# Changes to a minibinder against a Deinococcus DUF5615 protein

The target is a DUF5615 domain-containing protein from Deinococcus, or possibly one domain of it.

Target sequence: MNPHGYLLDENLSPRLRLGFAEEWRVVHARELGDQPTDLALWEYARAERLVLVTKDADFTDMALLQGHPPPWVVRLHCGNLRARDMRLFLEAHWQTVEARLPECGVINVYPDRVEGLILAAGP

Starting binder sequence: SIPEIIKEILKVIPEGIENGESPEEIQKKLEELVAKIAEKTDEIVPLEIAVDAGGKVYKFKLVLPVKPN

In silico complex, binder last:
Amino acid sequence: MNPHGYLLDENLSPRLRLGFAEEWRVVHARELGDQPTDLALWEYARAERLVLVTKDADFTDMALLQGHPPPWVVRLHCGNLRARDMRLFLEAHWQTVEARLPECGVINVYPDRVEGLILAAGP
Amino acid sequence: SIPEIIKEILKVIPEGIENGESPEEIQKKLEELVAKIAEKTDEIVPLEIAVDAGGKVYKFKLVLPVKPN
Repeated sequence: MNPHGYLLDENLSPRLRLGFAEEWRVVHARELGDQPTDLALWEYARAERLVLVTKDADFTDMALLQGHPPPWVVRLHCGNLRARDMRLFLEAHWQTVEARLPECGVINVYPDRVEGLILAAGP
Repeated sequence: SIPEIIKEILKVIPEGIENGESPEEIQKKLEELVAKIAEKTDEIVPLEIAVDAGGKVYKFKLVLPVKPN
């Protein structure tokens, strides 16, 4: 089953929504409250069948331990980029990321490569 | 644990690509790594990995043995 949308981690600008196609639901972590916990973000993305976009290794670990989507996790290995550079980084790789969904439950995005991991089919 | 095993596997692939190794050479290294990690268990987890690098796609299929908790 395809994801219903995206959840942007609190470390990502809400303005990144503008780079997503209009039909995609894009939720930012601040919409879930002031400083939501990692577990709260995880459970929301799971229940809403969202792709969690994050820089945090902990969400990748949670996905690998669960062994199936939802949620899907896209981890950005890019460090702290200014807004323009973040947009360019995502533009360089996002077609590849989209091509790996929904089959890959975890997608690692590096400046020089994209790694997709196909996990077991989720419910 | 599965995440630690997968993280070790994911180190091998970019190193092999950087060294100019063929997909077949990298696959053999991955299978050797998994064999060294393997212990007494009947439970297995299939894992498929796709790496897009340098305009090329590398695909690997592995079966990971899982220890009971």

All structures and binding outcomes described here are computed predictions, not measurements.

## I2M+K7Y+L10A+D52K

Should I2M+K7Y+L10A+D52K be made, predicted recognition of the target deteriorates sharply. The mutant cannot be placed reliably, so any explanation rests on the starting contacts. In the binder's first helix, I2 grazes target L64, K7 forms a salt bridge with target D61, and L10 rests against target L117. D52, in its first strand, pairs with target R100. The changes remove both salt bridges, shrink a hydrophobic contact and put a positive charge near an arginine, any of which could contribute.

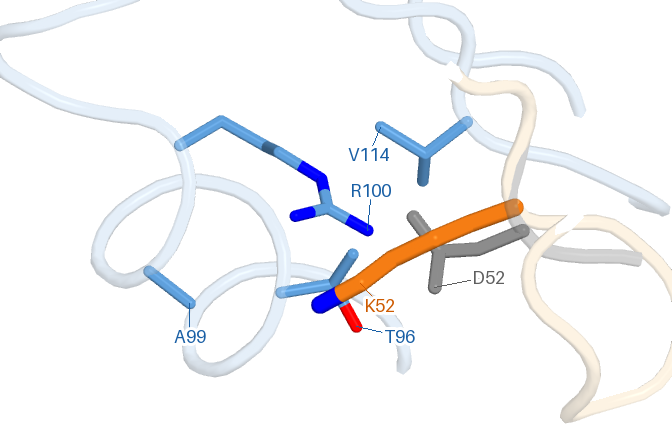
D52K laid onto the earlier pose near target T96, A99, R100 and V114, with the old side chain gray, the new one orange and target residues blue. In every panel, a dashed line is a polar contact in that particular model; some don't hold up in repeat predictions, and the text doesn't count them.

## P3Y+I6L+K7Y+V51I

For P3Y+I6L+K7Y+V51I, the call is that binding falls far below that of the starting design, which remains the current lead. Again no dependable complex emerges. In the lead, P3 lies against target L64 and L65, I6 against target L64, and V51 against target R113 and E115. Two tyrosines may crowd the helix face, and Y7 cannot form the salt bridge to target D61, but these effects cannot be separated.

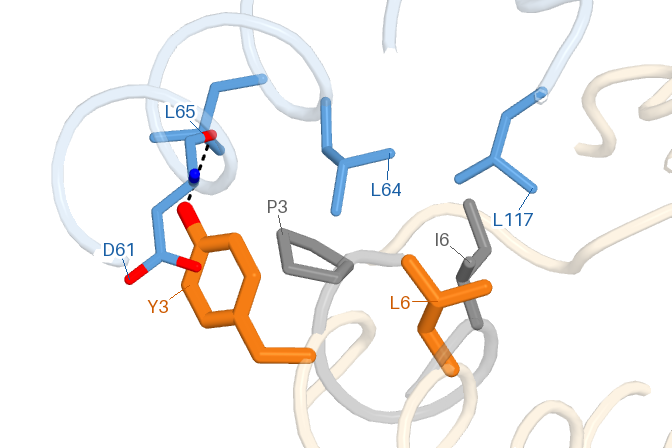
P3Y and I6L beside target D61, L64, L65 and L117.

## P14D+A53L

Carrying P14D+A53L, the binder is predicted to bind worse than the current lead. P14, in the first helix, leans on target R113. D14 forms a salt bridge with that arginine and a hydrogen bond to target Y110, but also sits near the like charge of target E115. L53 meets target R113 more fully than alanine does, while binder I49 loses target L117. Repulsion and the lost hydrophobic contact may outweigh the new bonds.

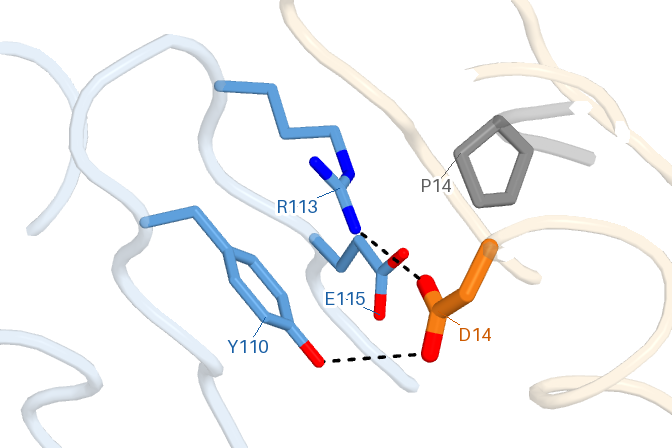
P14D with target Y110, R113 and E115.

## P14A+E48K

With P14A+E48K, recognition of the target is expected to improve. A14 only brushes target R113, and K48 keeps the glutamate's backbone hydrogen bond and packing with target I118. The gains lie elsewhere, as binder L10 reaches target E115 and binder A53 settles against target R113. Replacing a helical proline with alanine may let the helix seat better, although neither change is tested alone. This mutant becomes the current lead.

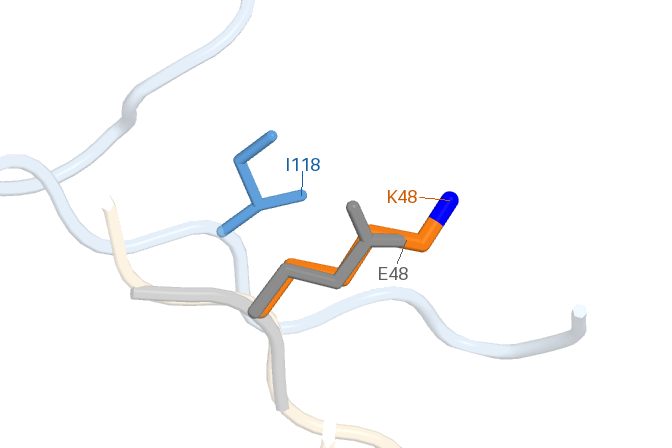
E48K next to target I118.

## V45I+D52F

The forecast for V45I+D52F is that binding goes down. F52 retains the backbone hydrogen bond to target V114 and lies against target T96, R100 and V114, but gives up the salt bridge to R100. I45 loses the valine's faint contact with target L119 and A120, and binder A50 parts from target R100. Aromatic packing seems a poor substitute for the charge pair, though V45I may share the cost.

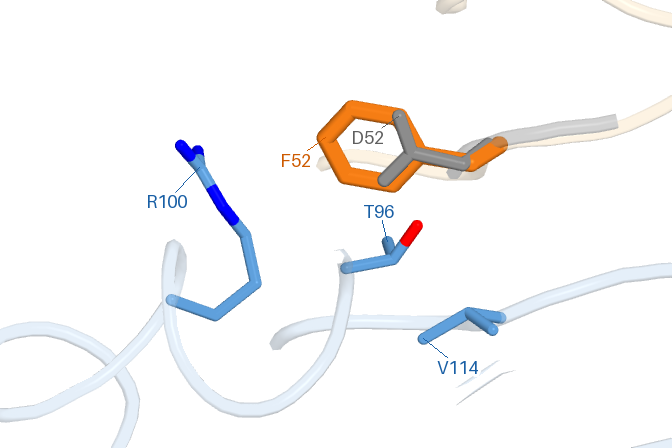
D52F among target T96, R100 and V114.

## A50F+D52F

Bearing A50F+D52F, the binder is modelled as binding less well than the current lead. Both strand positions keep their backbone hydrogen bonds, to target G116 and V114 respectively. F50 adds contact with target I118 while still touching target R100. F52 stays against target T96 without the salt bridge, and binder I6 loses target L119. The missing aspartate, shared with the previous mutant, is a plausible cause.

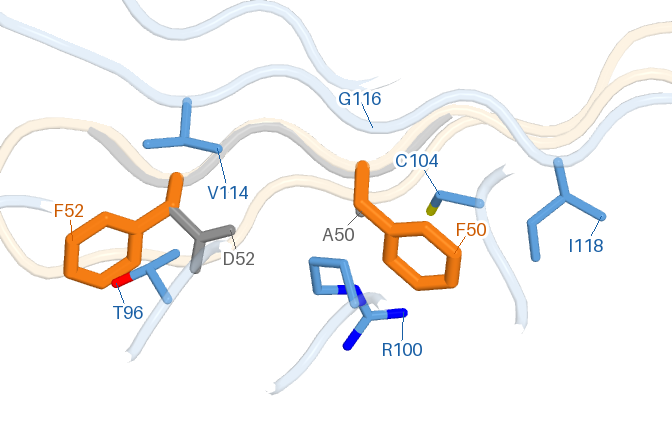
A50F and D52F with target T96, R100, C104, V114, G116 and I118.

## I6V+N69Q

Should I6V+N69Q be made, predicted recognition continues essentially unaltered. The shorter V6 still meets target L64 but no longer reaches target L119. At the binder's C-terminus, Q69 loses the asparagine's marginal contact with target L65. Neither lost contact appears to matter much, and the current lead is kept.

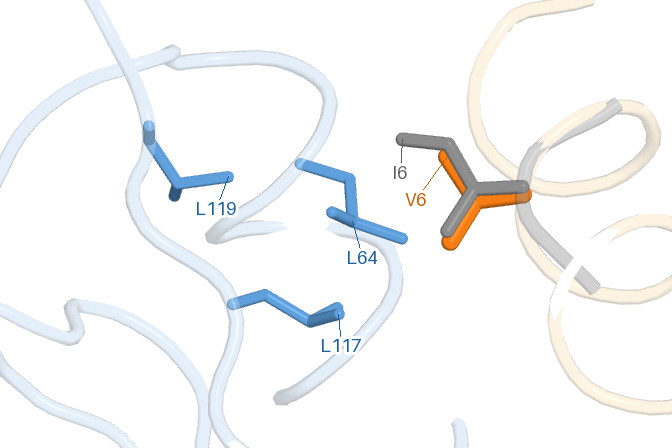
I6V near target L64, L117 and L119.

## K7R+L30A+T41D+P46Y

Here the call for K7R+L30A+T41D+P46Y is that binding goes up. R7 preserves the salt bridge to target D61, and positions 30 and 41 have no lasting target contact before or after. In the first strand, P46 merely rests on target A120, whereas Y46 forms a backbone hydrogen bond with it and lies against target G122 and P123. Binder I44 gains a backbone bond to target G122, and V45 meets target L119, although binder L10 loses target E115 and A50 loses target R100.

Proline has no amide hydrogen to donate, so its replacement plausibly lets the strand pairing extend, but P46Y is not isolated. All four changes enter the current lead.

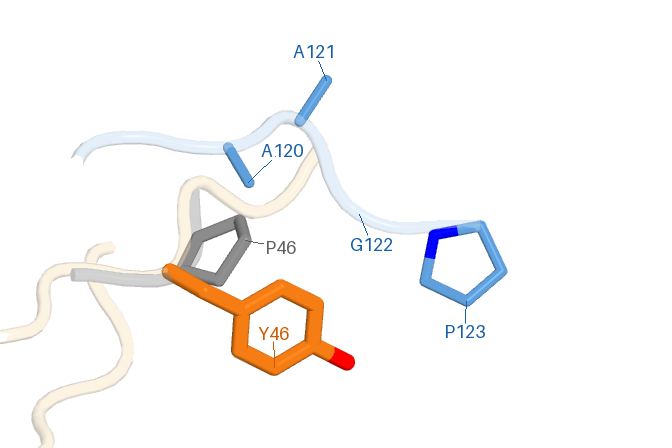
P46Y along target A120, A121, G122 and P123.

## I6V+V63T

Carrying I6V+V63T, the binder is expected to bind like the current lead. V6 again keeps target L64 and lets go of target L119, while binder L10 regains target E115. Position 63, in the second strand, stays clear of the target with either side chain. Neither change is adopted.

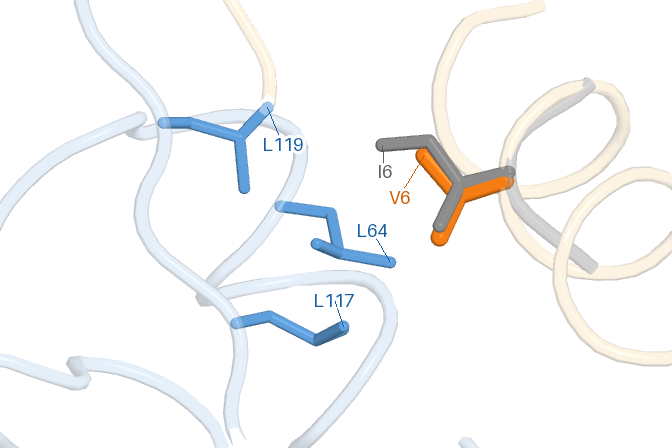
I6V with target L64, L117 and L119.

## P3V+L47F+D52M+V57L

With P3V+L47F+D52M+V57L, computed recognition deteriorates greatly. V3 keeps target L64 and L65 but loses target D61. M52 holds the backbone bond to target V114 without the salt bridge to target R100, which position 57 only grazes as either residue. F47 contacts target L117 in place of L119, and the neighboring stretch comes loose: binder I44 and Y46 lose their backbone bonds, and V45 loses target L119. Weakening both ends of the strand probably explains the size of the drop.

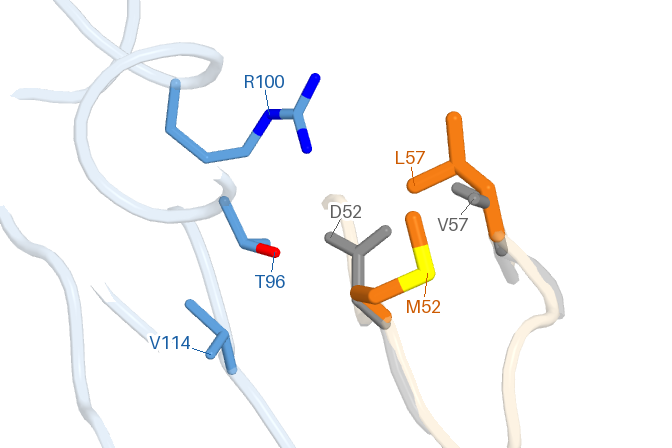
D52M and V57L near target T96, R100 and V114.

## L10F+A14D

The prediction for L10F+A14D is that binding declines. F10 meets target E115 instead of target L117, trading a hydrophobic partner for a charged one. D14 again pairs with target R113 at the price of approaching target E115. Binder I6 and L47 pick up target L117, and A50 touches target R100, apparently without compensating. Either change could be responsible.

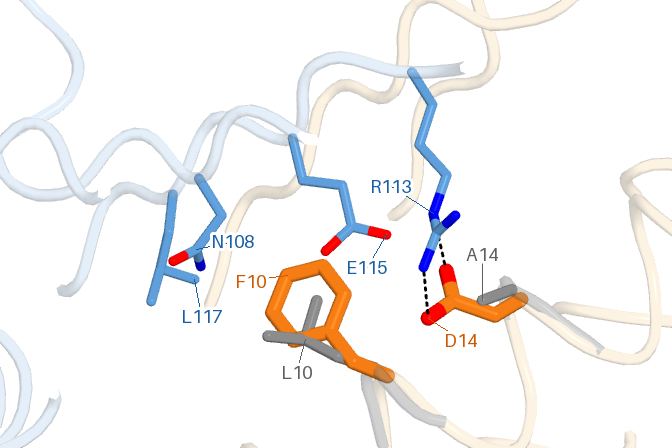
L10F and A14D facing target N108, R113, E115 and L117.

## I2L+K40P

Bearing I2L+K40P, the binder is predicted to bind better than the current lead. L2 skims target L64 just as isoleucine does, and loop position 40 stays out of contact. Elsewhere, binder A14 closes on target R113, and I44 nestles against target G122 and P123. Proline might stiffen the loop preceding the strand, but contacts at the changed positions do not explain the gain. Both changes pass into the current lead.

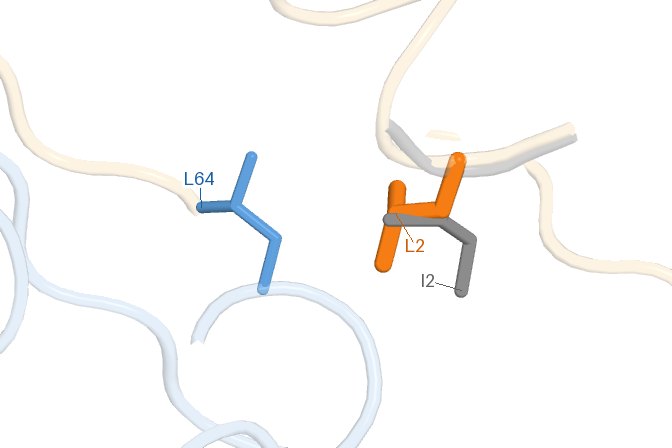
I2L beside target L64.

## I6A+L10R+A14D+G54N

Should I6A+L10R+A14D+G54N be made, recognition is expected to deteriorate severely. No trustworthy binding mode is found. In the lead, I6 covers target L64, L10 covers target E115 and L117, A14 meets target R113, and loop residue G54 skims target D112. Cutting back one hydrophobic side chain and introducing two charges plausibly spoils the helix face, though no single change can be blamed.

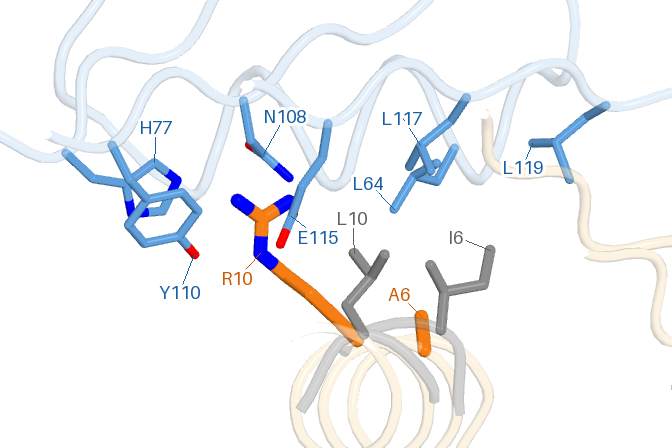
L10R and I6A laid onto the earlier pose, with target L64, E115, L117 and L119 among the surrounding residues.

## A50T+V51R

For A50T+V51R, the call is that binding is down. T50 keeps the backbone bond to target G116 and adds contact with target R100. R51 retains the valine's packing against target R113 and E115 and forms a salt bridge with E115, but brings its positive charge close to R113. Binder A14 loses target R113, and I44 loses target P123. As with aspartate at position 14, a charge that attracts one member of this target pair may be repelled by the other.

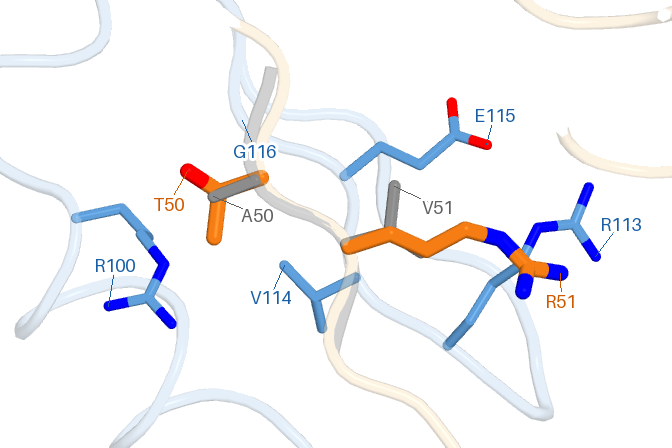
V51R and A50T with target R100, R113, V114, E115 and G116.

## L10K+A14R+L47Q+A50F

Carrying L10K+A14R+L47Q+A50F, the binder is predicted to bind far worse than the current lead. Its position on the target is too uncertain to read new contacts. In the lead, L10 and L47 both cover target L117, and L47 also meets target L119. Making both polar likely undermines that hydrophobic patch. R14 could also repel target R113, while the contribution of F50 is unknown.

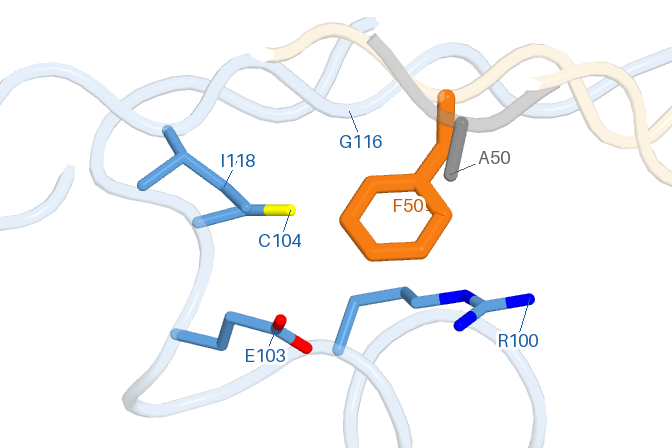
A50F near target R100, E103, C104, G116 and I118.

## A50I+N69Q

With A50I+N69Q, modelled recognition stays much as it is. I50 keeps the backbone bond to target G116 and reaches target R100, while binder L47 loses target L117. Residue 69 has no persistent contact in either form. Position 50 thus seems to accept a branched side chain, which suggests, without proving, that V51R is the costlier part of A50T+V51R. The current lead stands.

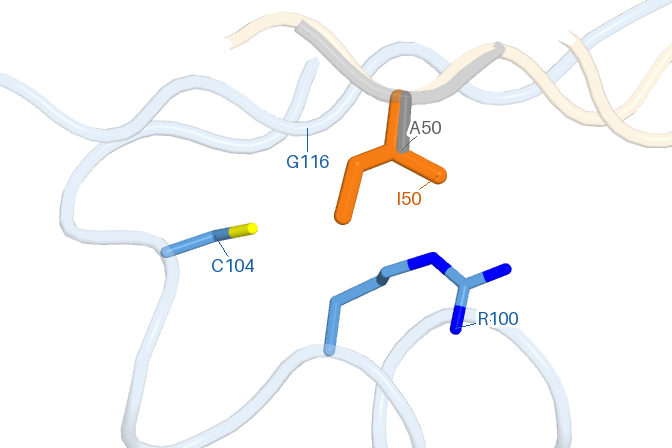
A50I with target R100, C104 and G116.

## I6V+L47A

The call for I6V+L47A is that binding is flat. V6 holds target L64. A47 gives up the leucine's packing with target L117 and L119, keeping only glancing contact with target I118 and L119. Binder Y46 loses target A121, and I49 loses target L117. The contacts do not explain why these losses cost so little, but a large side chain at 47 appears dispensable. The changes are not carried forward.

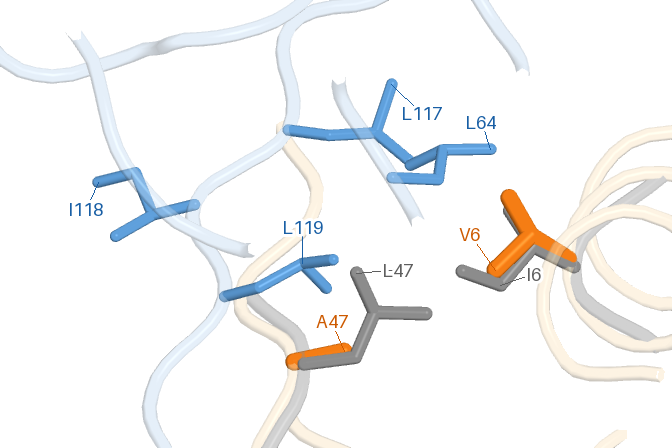
I6V and L47A near target L64, L117, I118 and L119.

## I6V+K36R

Bearing I6V+K36R, the binder is expected to bind about as well as the current lead. V6 maintains contact with target L64, and position 36, in the second helix, remains off the interface. Binder A14 loses target R113 with no evident penalty. The current lead is retained.

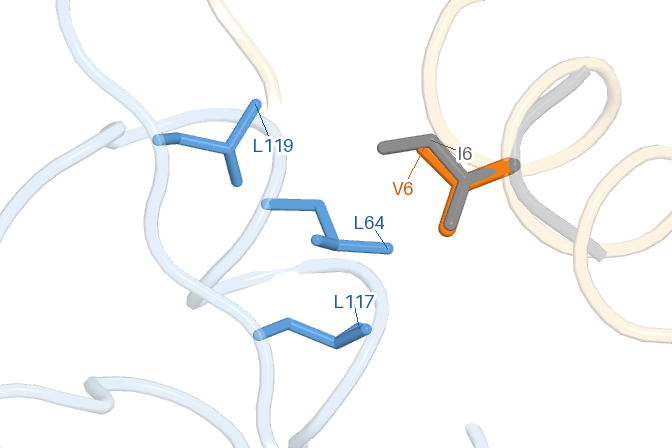
I6V alongside target L64, L117 and L119.

## Final design and what the predictions favor

The best design overall carries I2L+K7R+P14A+L30A+K40P+T41D+P46Y+E48K. It is predicted to bind far better than the starting design, and its interface is modelled with confidence.

Final binder sequence: SLPEIIREILKVIAEGIENGESPEEIQKKAEELVAKIAEPDDEIVYLKIAVDAGGKVYKFKLVLPVKPN

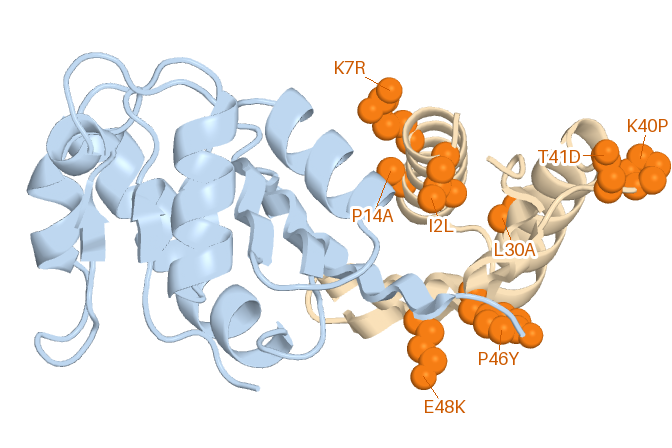
The whole final complex, with the target pale blue, the binder pale orange and the side chains that differ from the start as orange spheres.

The predictions favor a binder strand that pairs along the target's C-terminal segment, with backbone hydrogen bonds from binder positions 52, 50, 48, 46 and 44 to target V114, G116, I118, A120 and G122. Tyrosine suits position 46 better than proline appears to, supplying an amide hydrogen and covering target A121 to P123. Position 50 accepts alanine or isoleucine, and position 47 leucine or alanine.

They also favor keeping two salt bridges: binder D52 with target R100, and arginine or lysine at binder position 7 with target D61. Every mutant that removes either fares worse, though always alongside other changes.

On the first helix, the favored face is nonpolar, with P3 against target L64 and L65, isoleucine or valine at 6 against target L64, and L10 against target L117. Near target R113 and E115, the predictions prefer small, uncharged binder residues such as A14 and V51. They argue against charges at binder positions 10, 14 and 51, even where a new salt bridge forms, and against replacing D52 with a hydrophobic or positive side chain.